User: The target is a chemoreceptor zinc-binding domain-containing protein from Hymenobacter, possibly just one domain of it: MNSESDIKQDFETALVKHMLFKSKLRSFLYGTQLAEGPVRDADQCGLGIWIQERWQGPLGSVSEWFELDRVHRQLHAEANKLMDMYQQGFQEQAREGLADLLPLTDRVPRLLQTIQDKLRTPR

The starting design is a 79-residue minibinder: QKLSKKERRKELLKIAKKLAKYDDGLPEAMAGNKALADFQQSFNDAVEKFIDAGDRSLVESIQKIIDEIVEAYEKLANQ

Co-folded model of the target and the binder:
Amino acid sequence: MNSESDIKQDFETALVKHMLFKSKLRSFLYGTQLAEGPVRDADQCGLGIWIQERWQGPLGSVSEWFELDRVHRQLHAEANKLMDMYQQGFQEQAREGLADLLPLTDRVPRLLQTIQDKLRTPR
Amino acid sequence: QKLSKKERRKELLKIAKKLAKYDDGLPEAMAGNKALADFQQSFNDAVEKFIDAGDRSLVESIQKIIDEIVEAYEKLANQ
């Protein structure tokens, strides 16, 4: 049985990894040079790696976990489009696209919270 | 010196709270401000190192970067 404290720390780490993705995307779209792979590719993203490591574990029994993976991959697909747009010279349009992405980015923390709550709820 | 598990969790929560605060609607007012973007990237780099190492010196560096970002936002918002 996992302790409640270990579960909380694990999910807090996942949340920070997600927030780093958002922060890196913003920095890129405002002209900062950085490693593009972790922003473009869900499998190189810290949150993506965190999800993959847990695919076979108890998290796989929670329906919101599949939605978390789907939303996360959708975010990287959209981020990739914005980064291409930026590099093609449509920089202001790319930055405007970031604002359109915010509702989708907000689903990740909600899904993480829901999954965490379900893992801690007594059977 | 390395942080305990409990101390590390505490600092992660502080970091998450600060990141969430700066994602709130103010970025439009800060559009095109390179110094803020560079501070944000310094913060990102420090947080990544902290996740890996959990070193107390990284906590201090992160707090200093947060303070600089807050000052910059307040100066720009004071218009």
């Amino acid at each position: 049985m996992n302790s409640e404290s270990d579960i909380k720390q694990d999910f807090e780490t996942a949340l920070v990894k997600h927030m780093l993705f958002k922060s890196k995307l913003r920095s890129f779209l405002y002209g900062t040079q950085l490693a593009e792979g972790p922003v473009r590719d869900a499998d190189q993203c810290g949150l993506g790696i965190w999800i993959q490591e847990r695919w076979q574990g108890p998290l796989g029994s929670v329906s919101e976990w599949f939605e978390l993976d789907r939303v996360h991959r959708q975010l990287h697909a959209e981020a990739n489009k914005l980064m291409d747009m930026y590099q093609q010279g449509f920089q202001e349009q790319a930055r405007e696209g970031l604002a359109d992405l915010l509702p989708l980015t907000d689903r990740v923390p909600r899904l993480l919270q829901t999954i965490q709550d379900k893992l801690r709820t007594p059977r | 010196q390395k942080l305990s598990k409990k101390e590390r969790r505490k600092e992660l929560l502080k970091i998450a709270k600060k990141l969430a605060k700066y994602d709130d609607g103010l970025p439009e007012a800060m559009a095109g401000n390179k110094a803020l973007a560079d501070f944000q990237q310094s913060f990102n780099d420090a947080v990544e190192k902290f996740i890996d190492a959990g070193d107390r010196s990284l906590v201090e560096s992160i707090q200093k970067i947060i303070d600089e970002i807050v000052e910059a936002y307040e100066k720009l918002a004071n218009q």

Where do they meet?

Expert: Mainly along a target helix running from Asp6 to Tyr30, and at the loop after it. The target's Val16, Met19 and Leu20 form a hydrophobic patch, flanked by acidic Asp6 and Glu12 on one side and by Lys22, Ser23, Lys24 and Arg26 on the other. The binder covers this stretch with two helices. All structures and outcomes here are computed predictions, not laboratory measurements. Each step alters the binder and is compared with the reference, the best design so far.

User: The first step is Leu12Ala/Leu13Tyr. In the binder's first helix, Leu12 rests on the target's Val16 and Leu13 on its Glu12. What happens?

Expert: The variant scores below the starting design, and its position on the target is uncertain. Alanine may cover too little of Val16, or tyrosine may crowd its surroundings.

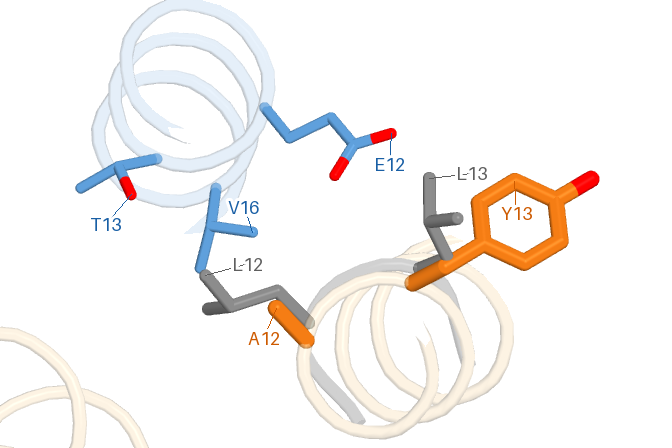
Leu12Ala/Leu13Tyr near target Glu12, Thr13 and Val16, with old side chains gray, new ones orange and target residues blue. Here and below, any dashes link polar atoms that lie close in one sampled model; the text counts only contacts that most of the models share.

User: What about Tyr22Arg/Pro27Thr? Tyr22 grazes the target's Arg26, and Pro27, in the binder's loop, grazes Arg26 and Tyr30.

Expert: Predicted affinity falls, and no reliable complex emerges. The new arginine could repel the target's Arg26, and losing proline could loosen the loop.

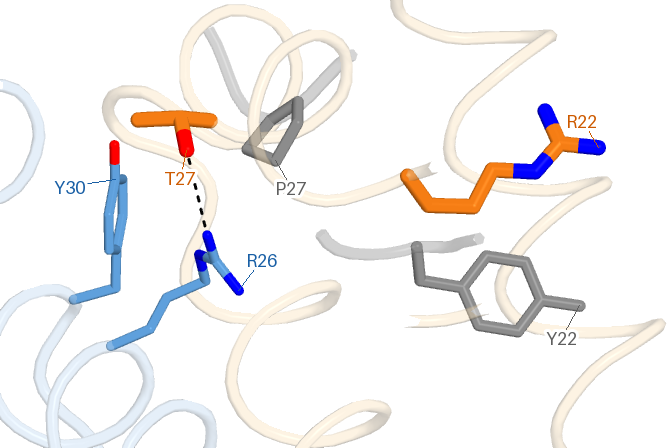
Tyr22Arg/Pro27Thr beside target Arg26 and Tyr30.

User: And Ile15Phe/Ala31Leu? Ile15 only brushes the target's Val16, and the loop residue Ala31 its Tyr30.

Expert: This scores below the reference, with no dependable placement. Both side chains grow, so there may be too little room for one of them.

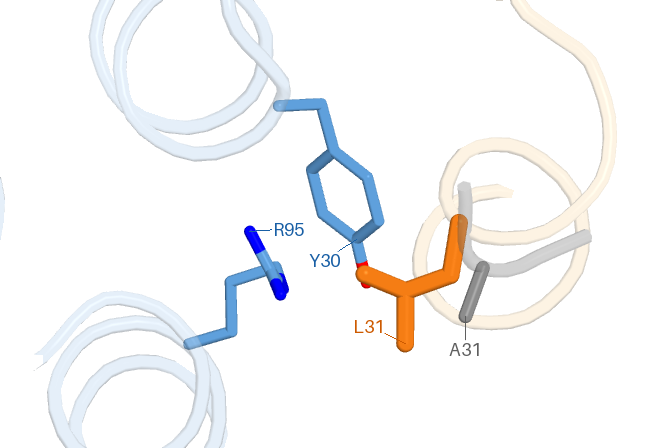
Ala31Leu, overlaid on the earlier pose, with target Tyr30 and Arg95.

User: Next is Leu13Val/Ile51Met. Leu13 lies against the target's Glu12, while Ile51, in the second helix, lightly touches its Val16, Lys17 and Leu20.

Expert: Predicted affinity drops, and the binding mode is unresolved. Valine is shorter and less helix-friendly than leucine, and flexible methionine may fit the patch less snugly.

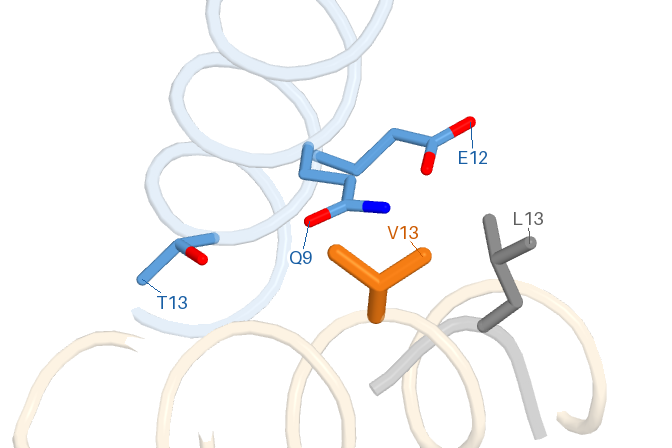
Leu13Val near target Gln9, Glu12 and Thr13.

User: How does Lys5Glu/Gln40Glu fare? Lys5 forms a salt bridge with the target's Asp6, and Gln40 hydrogen-bonds to its Ser23.

Expert: It scores below the reference and cannot be placed with confidence. Glutamate at position 5 would turn attraction to Asp6 into repulsion, though Gln40Glu may also contribute.

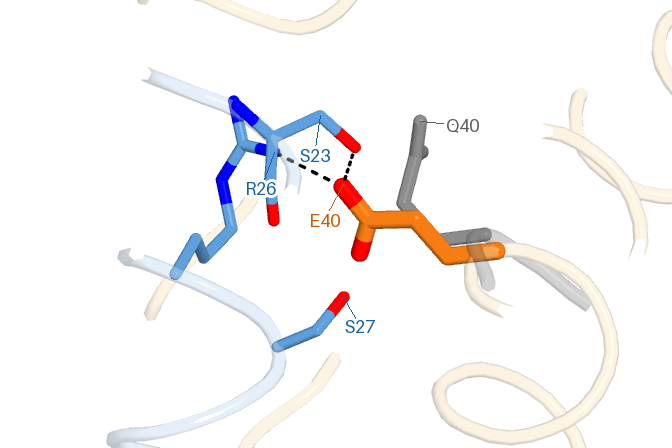
Gln40Glu with target Ser23, Arg26 and Ser27.

User: What of Leu13Met/Glu48Arg? Leu13 contacts the target's Glu12, and Glu48 makes a salt bridge with its Lys24.

Expert: There is a fall in predicted affinity, and no trustworthy pose. Arginine would face Lys24 with a like charge, a plausible cost that cannot be separated from the methionine's effect.

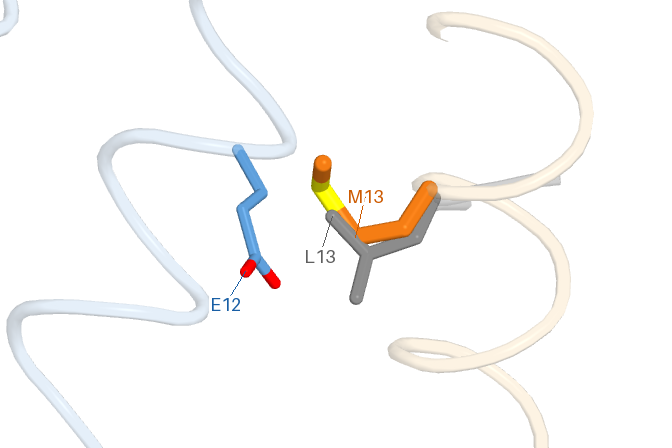
Leu13Met beside target Glu12.

User: And Ala16Val/Tyr22Ala? Ala16 makes slight contact with the target's Val16 and Met19, as Tyr22 does with its Arg26.

Expert: The pair scores below the reference, with the docking left uncertain. Branched valine may sit awkwardly in the helix, and removing the tyrosine ring could leave a gap.

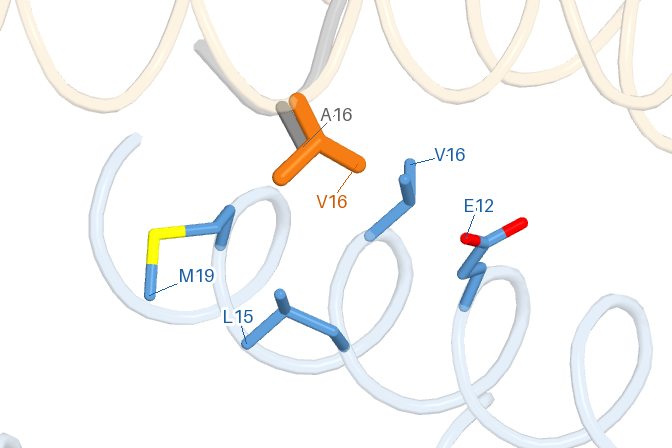
Ala16Val facing target Glu12, Leu15, Val16 and Met19.

User: Then comes Lys6Ala/Ile51Leu. Lys6 has no stable contact with the target, and Ile51 skims its Val16, Lys17 and Leu20.

Expert: Predicted affinity rises sharply, and this becomes the reference. Leu51 nestles against the target's Val16 and Lys17, while Ala6 makes no lasting contact. The binder's Lys5 and Arg8 gain hydrogen bonds with the target's Gln9, although Leu13 eases off Glu12. Leucine's shape probably suits the patch better, but alanine could also help by steadying the first helix.

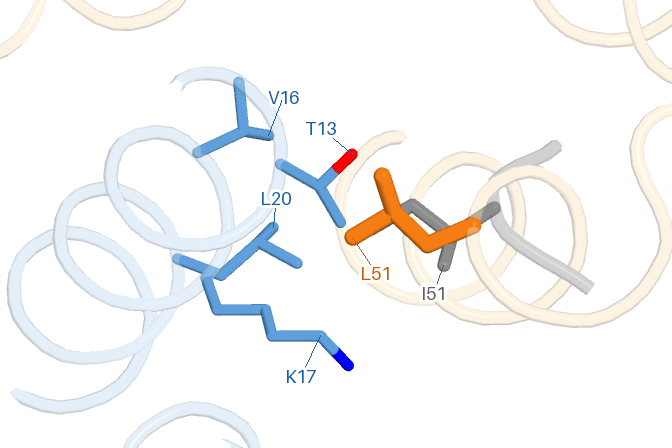
Ile51Leu among target Thr13, Val16, Lys17 and Leu20.

User: What does Leu12Phe/Gln41Tyr do? Leu12 now lies against the target's Gln9, Thr13 and Val16, and Gln41 against its loop residues Thr32 and Leu34.

Expert: It scores far below the new reference, and no credible pose is found. Either aromatic ring may be too bulky for a spot that is already filled.

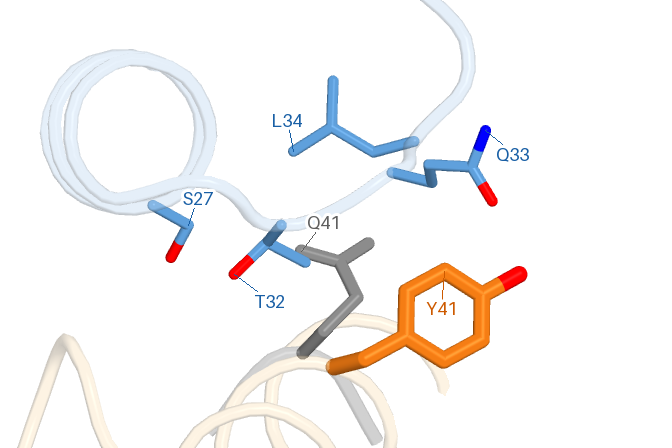
Gln41Tyr near target Ser27, Thr32, Gln33 and Leu34.

User: How about Ala37Leu/Asn44Asp, both in the second helix? Ala37 just reaches the target's Thr32. Asn44 leans on its Leu20 and hydrogen-bonds to its Ser23.

Expert: This scores far above the reference and replaces it. Leu37 meets the target's Tyr30, and Asp44 keeps both of asparagine's contacts. The binder's Tyr22 and Gln41 gain backbone-mediated hydrogen bonds with the target's Arg26 and Gln33, respectively, while the first helix loses some packing around Val16. Hydrophobic contact with the tyrosine ring is a likely benefit, though neither substitution is tested alone.

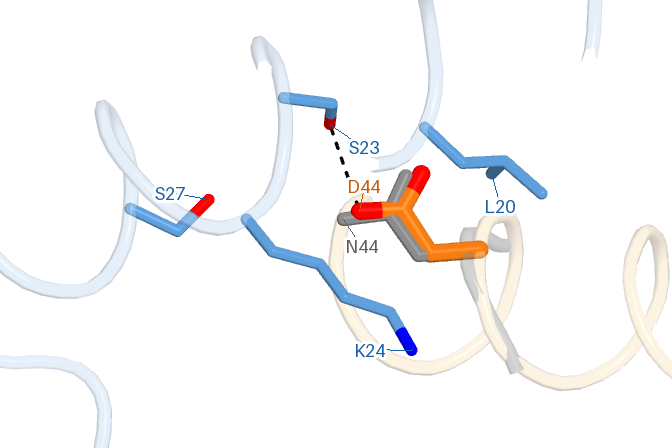
Asn44Asp with target Leu20, Ser23, Lys24 and Ser27.

User: Next, Arg9Tyr/Leu12Val. Arg9 forms a salt bridge with the target's Glu12, despite lying near its positive Lys8. Leu12 rests on its Gln9.

Expert: Predicted affinity falls steeply. The binder shifts, with Tyr9 on the target's Thr13 and Val16, and Val12 on Val16 too. The salt bridges to the target's Glu12 and Asp6 disappear, as do the hydrogen bonds with Gln9. The new packing apparently cannot replace those polar anchors.

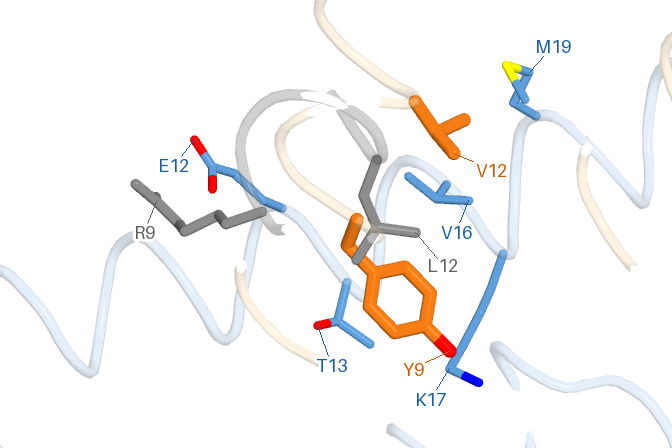
Arg9Tyr/Leu12Val, with the old binder overlaid on the new pose, near target Glu12, Thr13, Val16, Lys17 and Met19.

User: And Leu12Met/Asp23Arg? Leu12 touches the target's Gln9. Asp23 has a salt bridge with its Lys22 and a backbone hydrogen bond with its Arg26.

Expert: The variant scores far below the reference. Met12 finds no steady partner. Arg23 hydrogen-bonds to the target's Ser23 and Ser27, but gives up the Lys22 bridge and lies against the like-charged Arg26. The binder's links to Asp6 and Gln9 also go. This basic part of the target probably prefers an acidic partner.

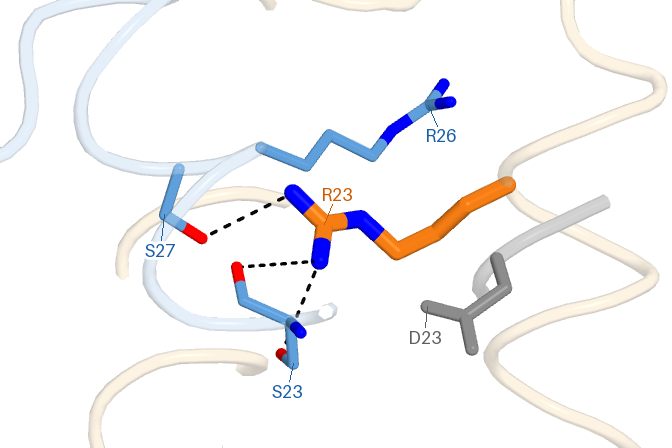
Leu12Met/Asp23Arg at position 23, with the old binder overlaid on the new pose, beside target Ser23, Arg26 and Ser27.

User: What about Leu13Ile/Ala16Ser? Leu13 now only grazes the target's Glu12, and Ala16 its Val16 and Met19.

Expert: Predicted affinity drops a long way, and the pose is unreliable. Such light contacts explain little, but both replacements favor helices less, and serine brings a hydroxyl to a hydrophobic patch.

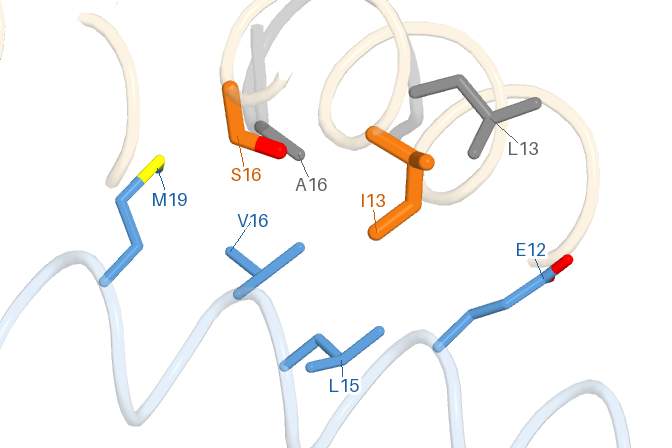
Leu13Ile/Ala16Ser near target Glu12, Leu15, Val16 and Met19.

User: Then Lys5His/Leu51Trp. Lys5 pairs with the target's Asp6 and has a backbone hydrogen bond with its Gln9. Leu51 sits against its Val16 and Lys17.

Expert: This scores far below the reference, without a convincing complex. Mostly uncharged histidine is a poor salt-bridge partner, and tryptophan may overfill leucine's space.

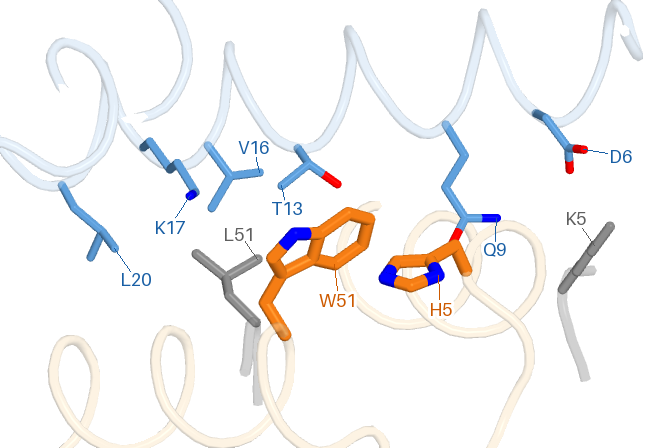
Lys5His/Leu51Trp, overlaid on the earlier pose, with target Asp6, Gln9, Thr13, Val16, Lys17 and Leu20.

User: How does Gly25Lys/Gln40Leu turn out? Gly25, in the loop, brushes the target's Arg26, and Gln40 hydrogen-bonds to its Ser23.

Expert: A large fall in predicted affinity follows, with the placement in doubt. Leucine's side chain cannot hydrogen-bond to Ser23, and lysine may strain the loop or repel Arg26.

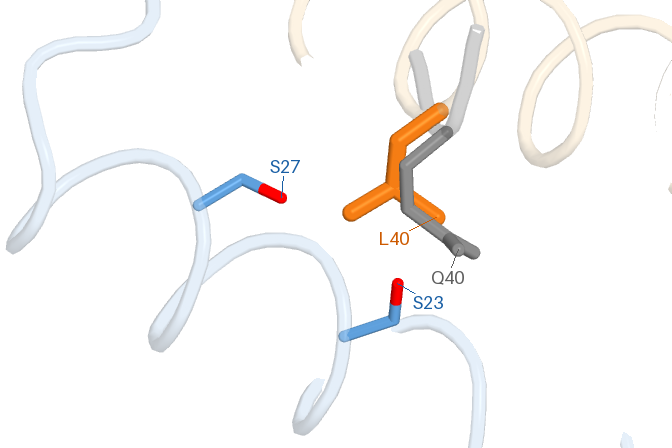
Gln40Leu, overlaid on the earlier pose, with target Ser23 and Ser27.

User: And Gly32Ile/Glu48Ala? The loop's Gly32 lightly touches the target's Tyr30, and Glu48 holds the salt bridge with its Lys24.

Expert: It scores far below the reference. The binder adopts a different pose, with Ala48 against the target's Arg26 and Ile32 lacking a stable contact. Losing the bridge may unmoor the second helix, or isoleucine may distort the loop.

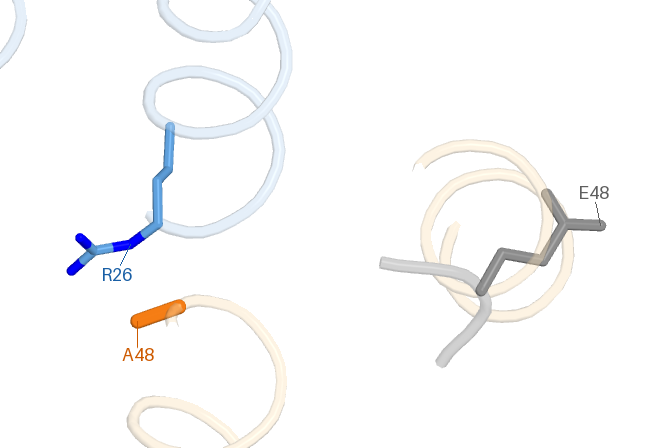
Glu48Ala, with the old binder overlaid on the new pose, beside target Arg26.

User: What happens with Lys5Glu/Arg9Asn? These residues form salt bridges with the target's Asp6 and Glu12, respectively.

Expert: Predicted affinity falls sharply. Glu5 sits near the like-charged Asp6, and Asn9 rests on the target's Gln9, which the binder's Arg8 lets go. The binder's Asp23 gains a bridge to the target's Arg26, but that seems not to offset losing two at the acidic end.

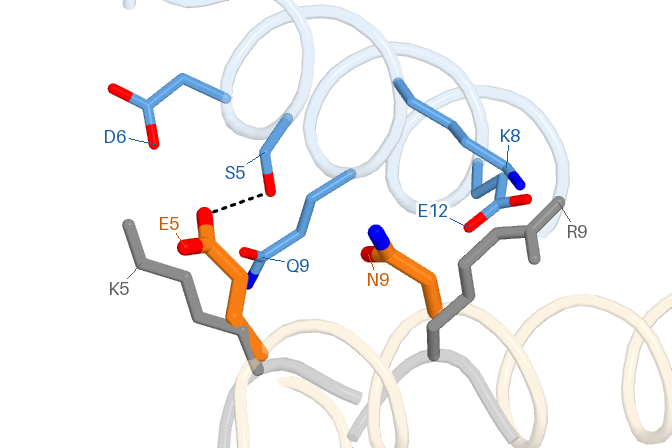
Lys5Glu/Arg9Asn among target Ser5, Asp6, Lys8, Gln9 and Glu12.

User: And Ala20Asp/Asp44Asn? Ala20 grazes the target's Met19. Asp44 leans on its Leu20 and hydrogen-bonds to its Ser23.

Expert: This scores above the reference and takes its place. Asp20 lies against the target's Met19, and the restored Asn44 keeps the same two contacts. The binder's Ala16 gains packing with Met19 and its Glu48 with Leu20, while its Leu19 leaves Leu20. Closer packing may be the reason, as Asp20 forms no salt bridge. The result also suggests that the earlier gain does not depend on Asp44.

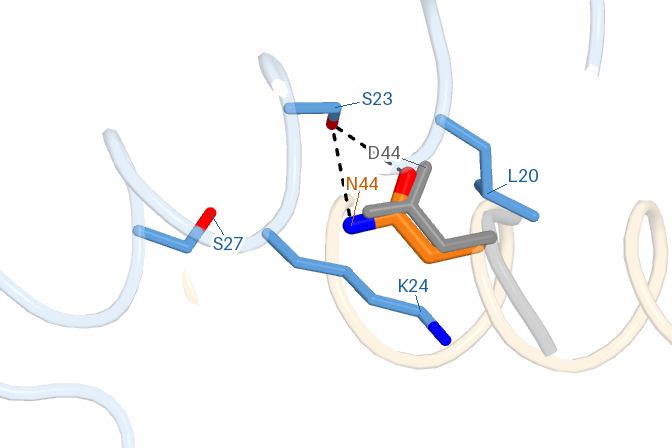
Asp44Asn with target Leu20, Ser23, Lys24 and Ser27.

User: Which design is best overall?

Expert: The one carrying Lys6Ala/Ala20Asp/Ala37Leu/Ile51Leu, which scores far above the start and has a confidently predicted interface. Its sequence is: QKLSKAERRKELLKIAKKLDKYDDGLPEAMAGNKALLDFQQSFNDAVEKFLDAGDRSLVESIQKIIDEIVEAYEKLANQ

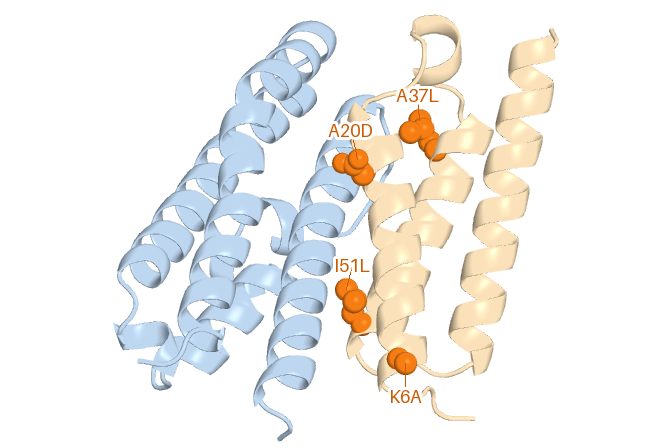
The final complex, with the target pale blue, the binder pale orange and side chains that differ from the start as orange spheres.

User: So what does this target want from a binder?

Expert: The predictions favor a hydrophobic center between charged anchors, though paired substitutions leave each position's share uncertain. At the acidic end, they favor positive Lys5 and Arg9 facing the target's Asp6 and Glu12, with Arg8 hydrogen-bonding to its Gln9 and Thr13. At the basic end, they favor acidic Asp23 and Glu48 facing its Lys22 and Lys24.

In the center, the binder's Leu12, Leu19, Val47 and Leu51, with small Ala16 and the side chain of Asp20, cover the target's Val16, Met19 and Leu20. Polar Gln40 and Asn44 suit its Ser23. Further along, the binder's Tyr22 meets the target's Arg26 and Ser27, Leu37 meets Tyr30, and Gln41 holds the loop at Thr32 and Gln33.

The predictions argue against reversing or removing the anchoring charges, putting aromatic bulk at binder positions 12, 15, 41 or 51, and replacing the loop's glycines or proline. Every variant that replaces Leu12 or Leu13 also scores below its reference, so both are best left as leucine.